# Antibody variants against a bacterial DUF4160 protein

The target is a bacterial protein containing a DUF4160 domain, and the binder is an antibody Fv.

Target sequence, possibly one domain of the protein: MHEISLFYGIRITMNWNEHNQLHFHVSYADYKATVLIQESRIDKGYIPNRQLKLVLAWCEIHRDELMQNWELSRQDKPLNCINPLI

Starting antibody: VH: EVQLVQSGAEVKKPGESLKISCKGSGYTDTKLPIGWVRQMPGKGLEWMGDIMPLDSDTTYSEKFKVQVTISADKSISTAYLQWSSLKASDTAMYYCARDNSAKETGSVPFFEYWGQGTLVTVSS VL: DIVMTQTPLSLSVTPGQPASISCRSSQSLDDYDGDNSLHWYLQKPGQSPQLLIYKASNRASGVPDRFSGSGSGTDFTLKISRVEAEDVGVYYCSQRIQNIITFGQGTKVEIK

Predicted structure:
């Protein structure tokens, strides 16, 4: 997993070689979840609701960059860092 | 010992308002969500929603989100479930429950502690 | 919403005999880190629900080792190796995905 952003204690990562739905990983404290890029919603796991709202807002802002990183991950290419939520 | 103590049984008429409570005792952590669960007579469990007492942020089941209001007062370790206008179909047992600490049991929470239940009866 | 389907809905067991309850979800409860959101609760007659099993296979504190859980993906099982009189009640599976909780319909276990 590679960290692509970090804000408000929320860590965003992506894996290489994932073949399922278009998603990224989120961790906050001991909580972790996956978020669907195009749907901007949680897929699996759990993040407290306040932090989930921040993640979904960030996802909405950076969807094109997240989609670009997904393509890079399928090709085993280096992923780009994405600006944190301000 | 952590305990969740709910307010007593209620008998109401359609159209009346109601607010029931769930008070945590012992070493209750305001950073752990408290949820509400409905059980209609002879039926199973239905999750209604939960609240984070620290910041009062709520998540509602779509079924219940316009029917009830969930709130909390962290200064007295109390969560609330509230109706503005009761219906006969609101007759049920209502439980509160507190989520586990993710630190101790992992990232996917479950209801670790349950209140004793509050029976609400709505009849003409 | 994720639908949780339990079978059987009612179970009558001779004391000392095993019991098995199945729970099936409408979508996978697995996550990418090997965690899952499948939990089992027991509601004894006249009581509040209590946690039995979390994350498919982990017994909650104070739960006897005659209770065991297994399964992954969409299919999960709760087993009681030797049913005792105190095990009577309604067993519920539950899940939490997308910050939403749903319960199975419940399985009533009785002693015959």
């Amino acid at each position: 997993m590679h960290e692509i952003s970090l804000f408000y204690g929320i860590r965003i990562t992506m894996n290489w070689n994932e073949h399922n739905q278009l998603h990224f990983h989120v961790s906050y404290a001991d909580y972790k979840a996956t978020v669907l890029i195009q749907e901007s919603r949680i897929d699996k796991g759990y993040i407290p609701n306040r932090q989930l709202k921040l993640v979904l807002a960030w996802c909405e802002i950076h969807r094109d960059e997240l989609m670009q990183n997904w393509e890079l991950s399928r090709q085993d290419k280096p992923l780009n860092c994405i600006n944190p939520l301000i | 010992e952590v305990q969740l103590v709910q307010s007593g049984a209620e008998v109401k008429k359609p159209g009346e308002s109601l607010k029931i409570s769930c008070k945590g005792s012992g070493y209750t952590d305001t950073k752990l969500p408290i949820g509400w669960v409905r059980q209609m007579p002879g039926k199973g469990l239905e999750w209604m929603g939960d609240i984070m007492p620290l910041d009062s942020d709520t998540t509602y089941s779509e079924k219940f989100k316009v029917q009830v209001t969930i709130s909390a007062d962290k200064s007295i370790s109390t969560a609330y479930l509230q109706w503005s206008s009761l219906k006969a179909s609101d007759t049920a047992m209502y439980y509160c429950a507190r989520d586990n600490s993710a630190k101790e049991t992992g990232s996917v929470p479950f209801f670790e502690y349950w209140g004793q239940g509050t029976l609400v009866t709505v009849s003409s | 919403d994720i639908v949780m389907t339990q079978t059987p809905l009612s179970l009558s067991v001779t004391p000392g005999q095993p019991a098995s309850i199945s729970c099936r979800s409408s979508q996978s409860l697995d996550d990418y880190d090997g965690d899952n959101s499948l939990h089992w609760y027991l509601q004894k007659p006249g009581q509040s629900p209590q946690l039995l099993i979390y994350k498919a296979s982990n017994r909650a504190s104070g739960v006897p080792d005659r209770f065991s859980g297994s399964g992954s993906g969409t299919d999960f099982t709760l087993k009681i190796s030797r049913v005792e009189a105190e095990d009577v009640g309604v067993y519920y599976c539950s899940q939490r995905i997308q910050n939403i909780i749903t319960f199975g319909q419940g399985t009533k276990v009785e002693i015959k």

The site centers on a target loop, Gly45 to Pro48, featuring Tyr46. Nearby strands contribute Tyr28, Tyr31, Lys32, Arg41 and Lys44, and a helix supplies Asn49, Arg50 and Lys53, so the surface mixes aromatic rings with positive charges. Antibody residues are labelled heavy or light, and numbering runs sequentially along each chain.

All structures and binding effects here come from evaluating computer-built interfaces, not from measurement.

## Round 1

With heavy Lys103His + light Asn99Phe, is the antibody predicted to hold the target more firmly?

Result: No, less firmly. In the starting design, heavy Lys103 grazes target Asp30, while light Asn99 rests against target Tyr46 and hydrogen-bonds to the backbone of target Ile47. The variant cannot be placed reliably, and this pair alone cannot tell us which mutation matters.

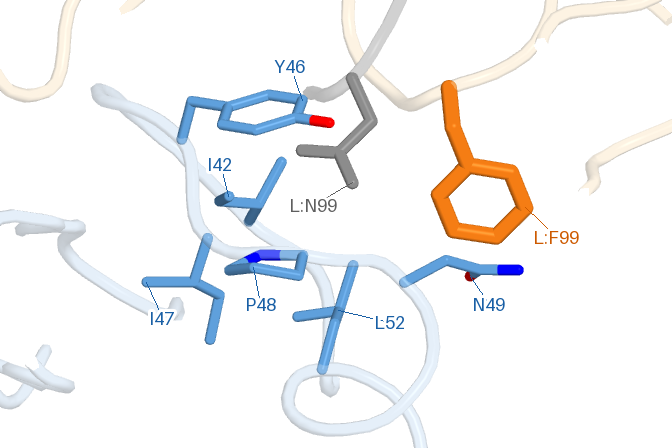
Light Asn99Phe near target Tyr46 and Ile47, with the old side chain gray, the new one orange and target residues blue. Dashes in these pictures mark polar contacts in a single prediction; the text goes by what most predictions agree on, which may be fewer bonds.

## Round 2

Consider light Asn99Phe alone. Does it raise, lower or preserve predicted binding?

Result: Lowers it. Again, no dependable structure emerges. Phenylalanine is bulkier than asparagine and has no side-chain group to bond with the target's backbone, which plausibly accounts for the loss.

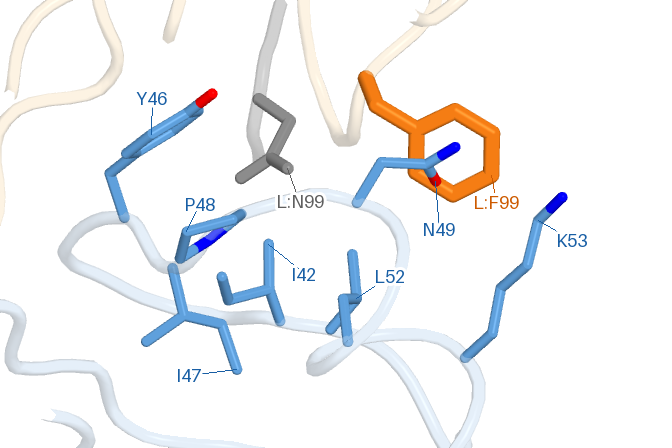
Light Asn99Phe beside target Tyr46, Ile47 and Leu52.

## Round 3

In which direction does light Tyr32Thr push computed binding?

Result: Nowhere; it stays about level. The tyrosine lies against target Thr34, whereas the threonine meets target Gln21 and hydrogen-bonds to target Asp43 as the antibody shifts. Salt bridges to target Lys32 and Lys53 disappear and one to target Asp30 forms, so gains may offset losses. The starting design remains the current lead.

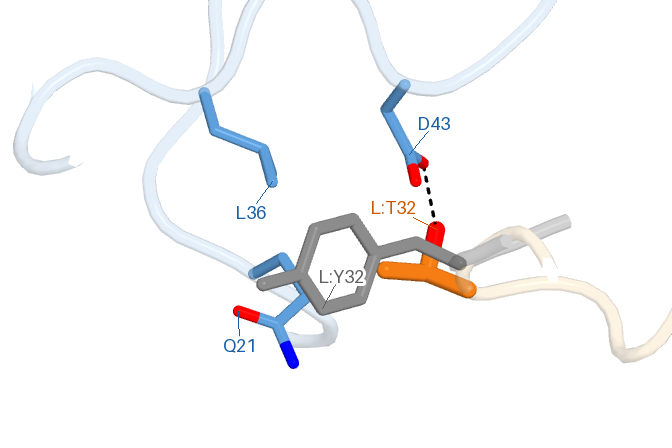
Light Tyr32Thr near target Gln21 and Asp43, with the old binder laid onto the new pose.

## Round 4

Does light Gln98Leu compromise predicted recognition of the target?

Result: Yes, recognition is compromised. The glutamine hydrogen-bonds to target Arg41 and touches target Ile42. Leucine's nonpolar side chain cannot make that bond, a possible cause, although the variant's structure is too uncertain to confirm it.

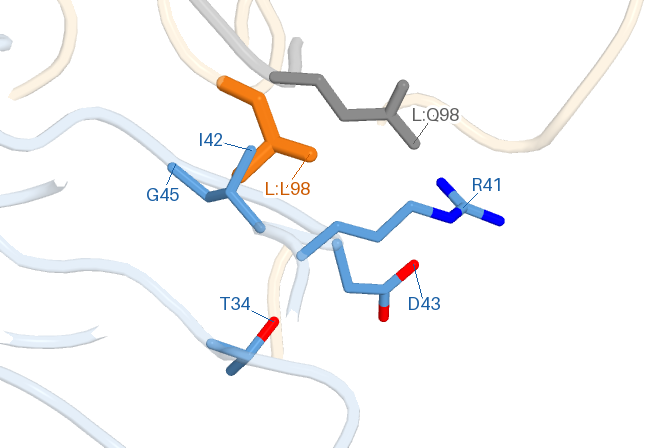
Light Gln98Leu near target Arg41 and Ile42, with the variant laid onto the earlier design's pose.

## Round 5

Is modelled binding preserved in the light Asp31Glu variant?

Result: Preserved and improved. Aspartate only brushes target Lys44. Glutamate, one carbon longer, settles against it and hydrogen-bonds to the backbone of target Gly45, while light Tyr32 also reaches that lysine. This closer fit may outweigh a lost salt bridge between light Asp33 and target Lys32. The variant becomes the current lead.

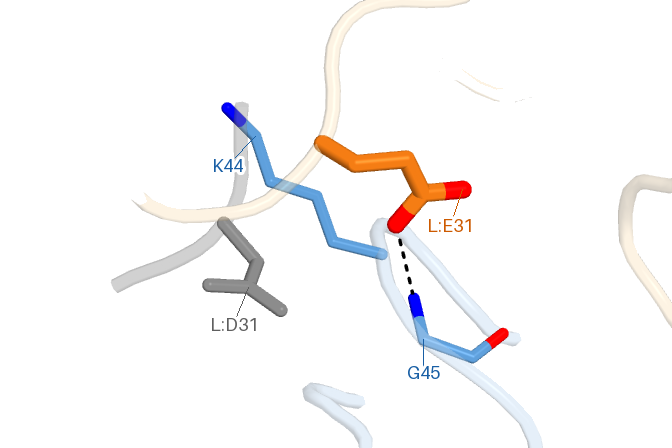
Light Asp31Glu beside target Lys44 and Gly45.

## Round 6

Is heavy Leu32Ile + light Glu31Asp expected to make the antibody stickier?

Result: Yes, stickier. The restored light Asp31 keeps the bond to target Gly45 but gives up its packing against target Lys44. Heavy residue 32 only skims target Tyr31, before and after.

This new current lead differs from the start solely by heavy Leu32Ile, so that mutation accounts for its advantage over the start. Its direct contacts do not explain why.

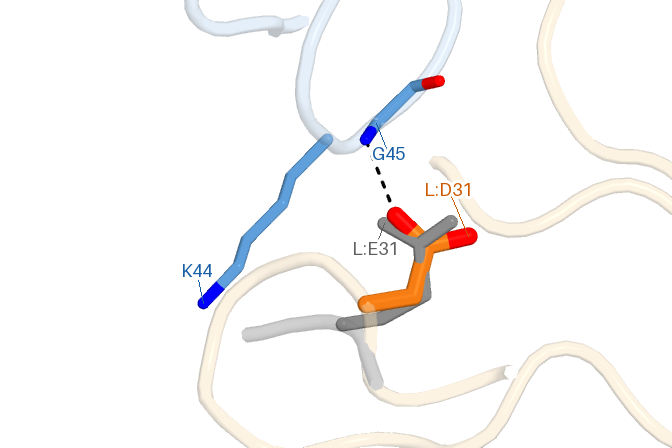
Light Glu31Asp beside target Lys44 and Gly45.

## Round 7

Given heavy Asp99His, is the antibody predicted to grip more firmly?

Result: Yes, more firmly. Aspartate has no consistent target contact, and histidine just reaches target Tyr46, while light Asn99 loses its bond to target Ile47. The contacts offer little explanation, though removing a charge near an aromatic patch might help. The mutation joins the current lead.

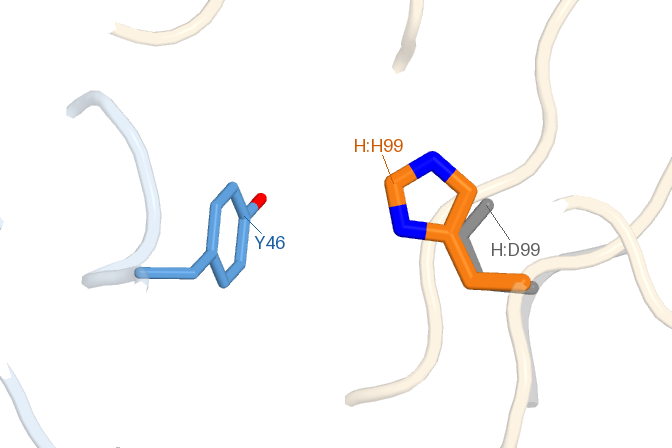
Heavy Asp99His near target Tyr46.

## Round 8

Take light Asp30Thr. Does computed binding rise, fall or hold?

Result: It falls sharply. Threonine gains a backbone hydrogen bond with target Lys44, which aspartate hardly contacts. Elsewhere, however, heavy Ser107 loses its packing against target Lys32 and its bonds to the backbone of target Tyr46. The cost may therefore be paid in another loop.

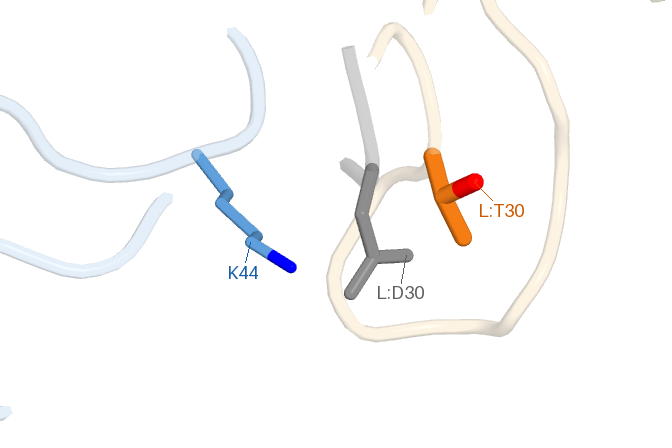
Light Asp30Thr next to target Lys44.

## Round 9

Which way does heavy Asp55Asn + heavy Ala102Phe move predicted binding?

Result: Steeply downward. Heavy Asp55 forms a salt bridge with target Arg50, which neutral asparagine cannot keep. The phenylalanine retains alanine's contacts with target Asp30 and Tyr31 and adds target Tyr46, but heavy Ser107 loses its bonds to that residue's backbone. Lost charge, added bulk or both could be responsible.

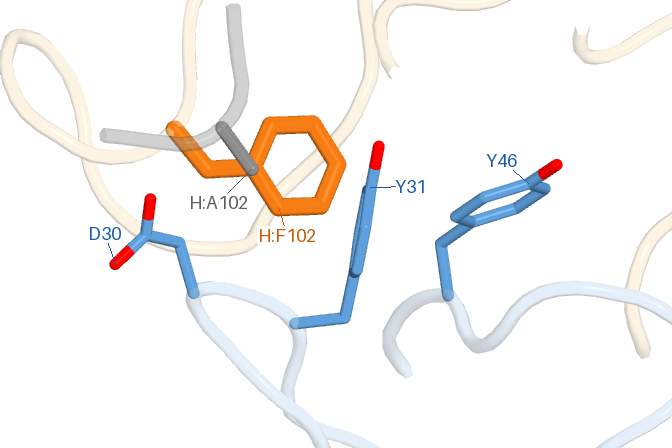
Heavy Ala102Phe among target Asp30, Tyr31 and Tyr46.

## Round 10

Does heavy Asp55Ser + light Asp30Asn compromise modelled recognition?

Result: Yes, severely. The serine still touches target Arg50, but a backbone hydrogen bond replaces the salt bridge. The asparagine turns a faint contact with target Lys44 into a hydrogen bond. Both mutations remove negative charge beside basic residues, and neutral bonds seem a poor substitute, though neither mutation is tested alone.

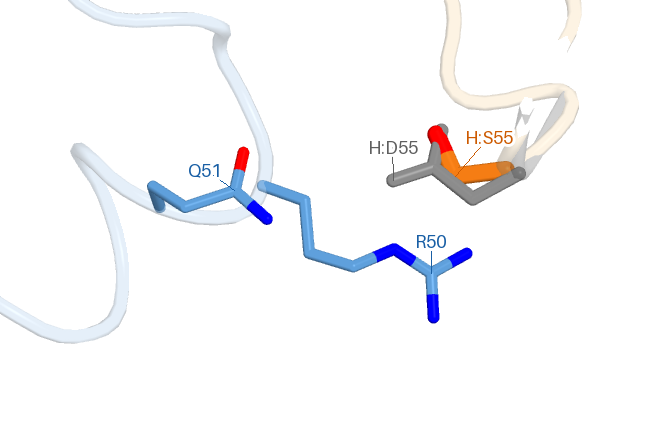
Heavy Asp55Ser beside target Arg50 and Gln51.

## Round 11

Is predicted binding preserved with heavy Lys31Leu + heavy Pro109Tyr?

Result: No, it is greatly reduced. The leucine loses lysine's backbone hydrogen bond to target Tyr31. Proline sits against target Tyr46, and the larger tyrosine extends to target Gly45 as well. The antibody shifts, and heavy Asp57 loses bonds to target Asn49 and Arg50. Crowding at the central loop is plausible, but the two effects are not separated.

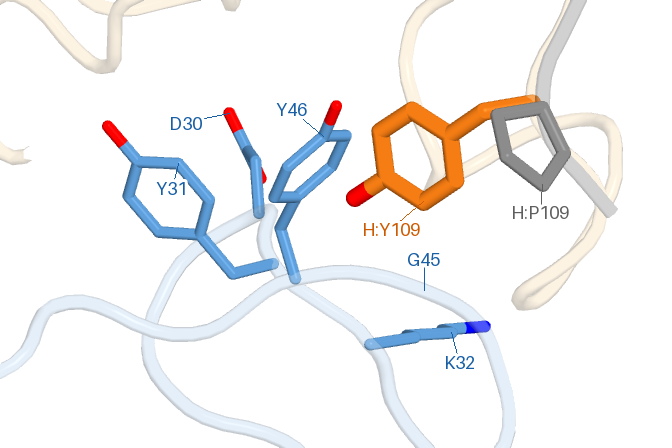
Heavy Pro109Tyr near target Gly45 and Tyr46, with the old binder laid onto the new pose.

## Round 12

Does heavy Pro33Trp + light Gln98Leu make the modelled antibody stickier?

Result: No, far less sticky. In the current lead, heavy Pro33 lightly meets target Tyr31 and Tyr46, and light Gln98 leans on target Ile42. The variant yields no trustworthy arrangement. The leucine is already unfavorable in round 4, and tryptophan may add a problem of size or loop shape.

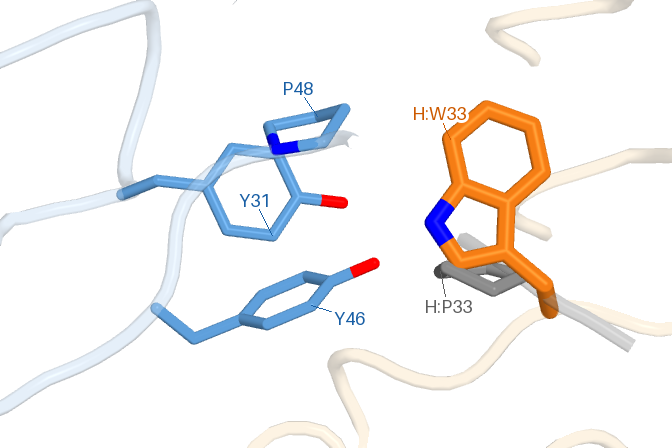
Heavy Pro33Trp near target Tyr31, Tyr46 and Pro48.

## Round 13

With heavy Lys31Leu + light Arg96Leu, is the antibody expected to hold on more firmly?

Result: Yes, more firmly. Heavy Leu31 keeps the backbone bond to target Tyr31 and now nestles against both that ring and target Tyr28. Light Leu96 touches target Tyr46 as arginine does, and light Asn99 regains its bond to target Ile47.

Both mutations swap a positive charge for a nonpolar group, which should suit a basic, tyrosine-rich site. Neither earns the credit alone, and both enter the current lead. Since heavy Leu31 is tolerated here, suspicion in round 11 leans toward heavy Pro109Tyr.

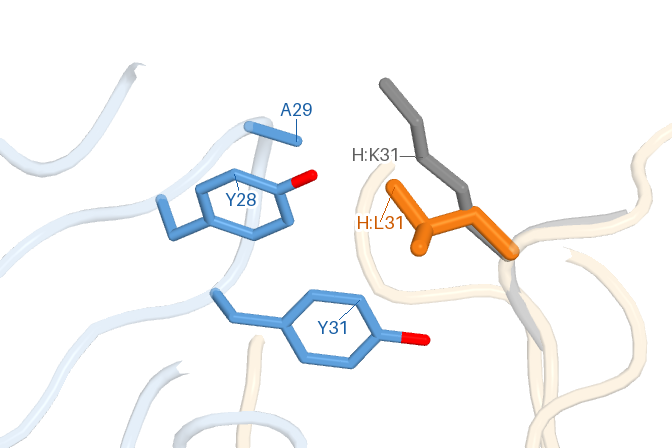
Heavy Lys31Leu beside target Tyr28 and Tyr31.

## Round 14

Consider heavy Leu31Trp. Does it raise, lower or preserve predicted affinity?

Result: Lowers it. Tryptophan keeps the contact with target Tyr28 and the backbone bond to target Tyr31, but no longer lies against the latter. The smaller leucine apparently fits this pair of rings better.

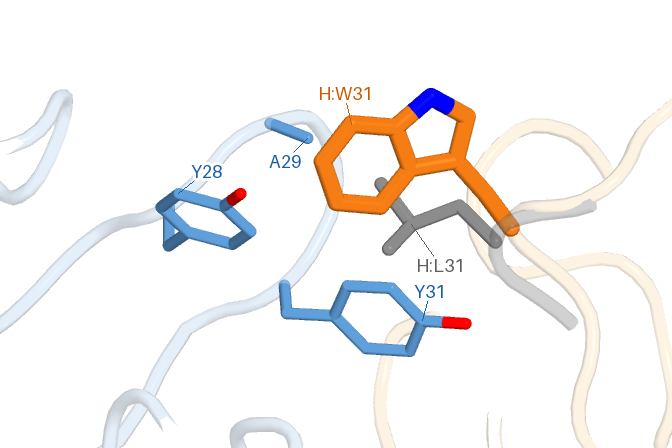
Heavy Leu31Trp beside target Tyr28 and Tyr31.

## Round 15

In which direction does heavy Pro33Tyr + heavy Asp57Tyr push computed binding?

Result: Far downward. Heavy Pro33 makes only glancing contacts, but heavy Asp57 hydrogen-bonds to target Asn49 and the backbone of target Arg50, and forms a salt bridge with target Lys53. Tyrosine is unlikely to reproduce that network. Without a reliable structure, either mutation remains suspect.

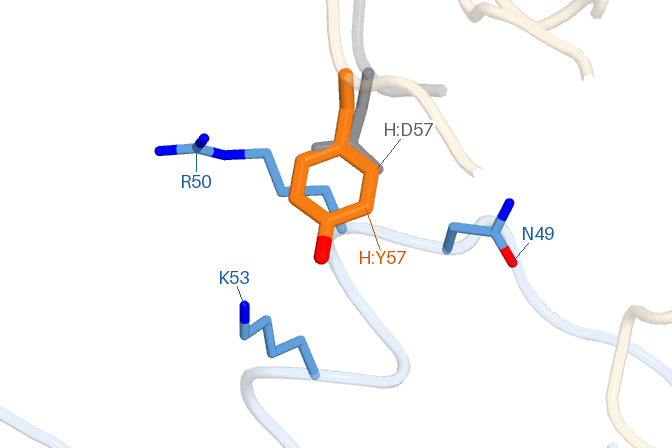
Heavy Asp57Tyr near target Asn49, Arg50 and Lys53.

## Round 16

Does heavy Pro33Phe + light Asp30Glu compromise predicted recognition?

Result: Yes, badly. Phenylalanine presses against target Tyr46 and Pro48, more contact than proline makes, but heavy Leu31 loses its hold on target Tyr28 and Tyr31. Glutamate, like aspartate, scarcely reaches target Lys44. The new ring may displace its own loop, although the light-chain mutation could contribute too.

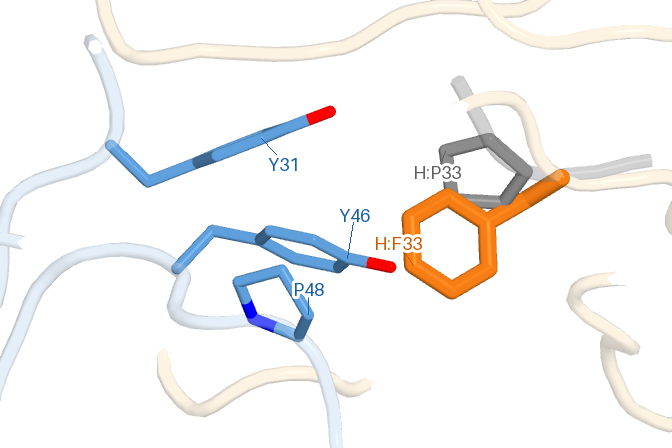
Heavy Pro33Phe among target Tyr31, Tyr46 and Pro48.

## What this target wants

The best design is the lead from round 13, which carries heavy Lys31Leu + heavy Leu32Ile + heavy Asp99His + light Arg96Leu. Its predicted binding is far better than the start's, and its interface is modelled with confidence.

Its sequence: VH: EVQLVQSGAEVKKPGESLKISCKGSGYTDTLIPIGWVRQMPGKGLEWMGDIMPLDSDTTYSEKFKVQVTISADKSISTAYLQWSSLKASDTAMYYCARHNSAKETGSVPFFEYWGQGTLVTVSS VL: DIVMTQTPLSLSVTPGQPASISCRSSQSLDDYDGDNSLHWYLQKPGQSPQLLIYKASNRASGVPDRFSGSGSGTDFTLKISRVEAEDVGVYYCSQLIQNIITFGQGTKVEIK

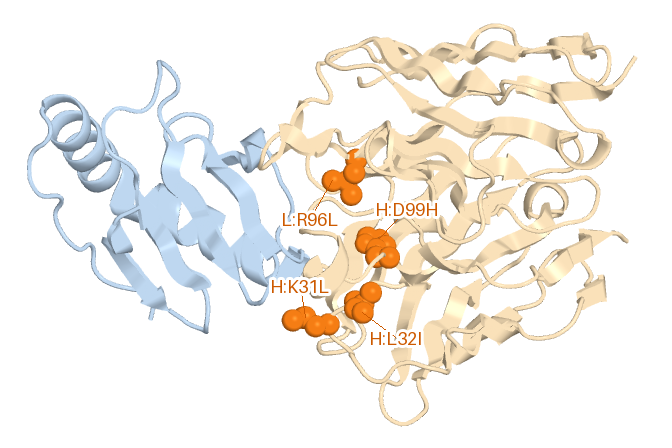
The whole final complex, with the target pale blue, the binder pale orange and side chains that differ from the start as orange spheres.

The predictions favor moderately sized nonpolar side chains against the target's tyrosines: heavy Leu31 on target Tyr28 and Tyr31, and light Leu96 and heavy Pro109 on target Tyr46. Facing the target's basic helix, they favor the acidic heavy Asp55 and Asp57. Near target Lys44, they favor keeping light Asp30 and accept either acidic residue at light position 31. The amides of light Gln98 and Asn99 suit target Arg41 and the backbone of target Ile47, respectively. Heavy Ile32 and His99 are preferred despite little direct contact.

The predictions argue against removing the acids at heavy 55, heavy 57 or light 30, and against large aromatics at heavy 31, 33, 102 and 109 or light 99, though much of this evidence comes from paired mutations. They favor a new contact mainly when the rest of the interface stays largely in place.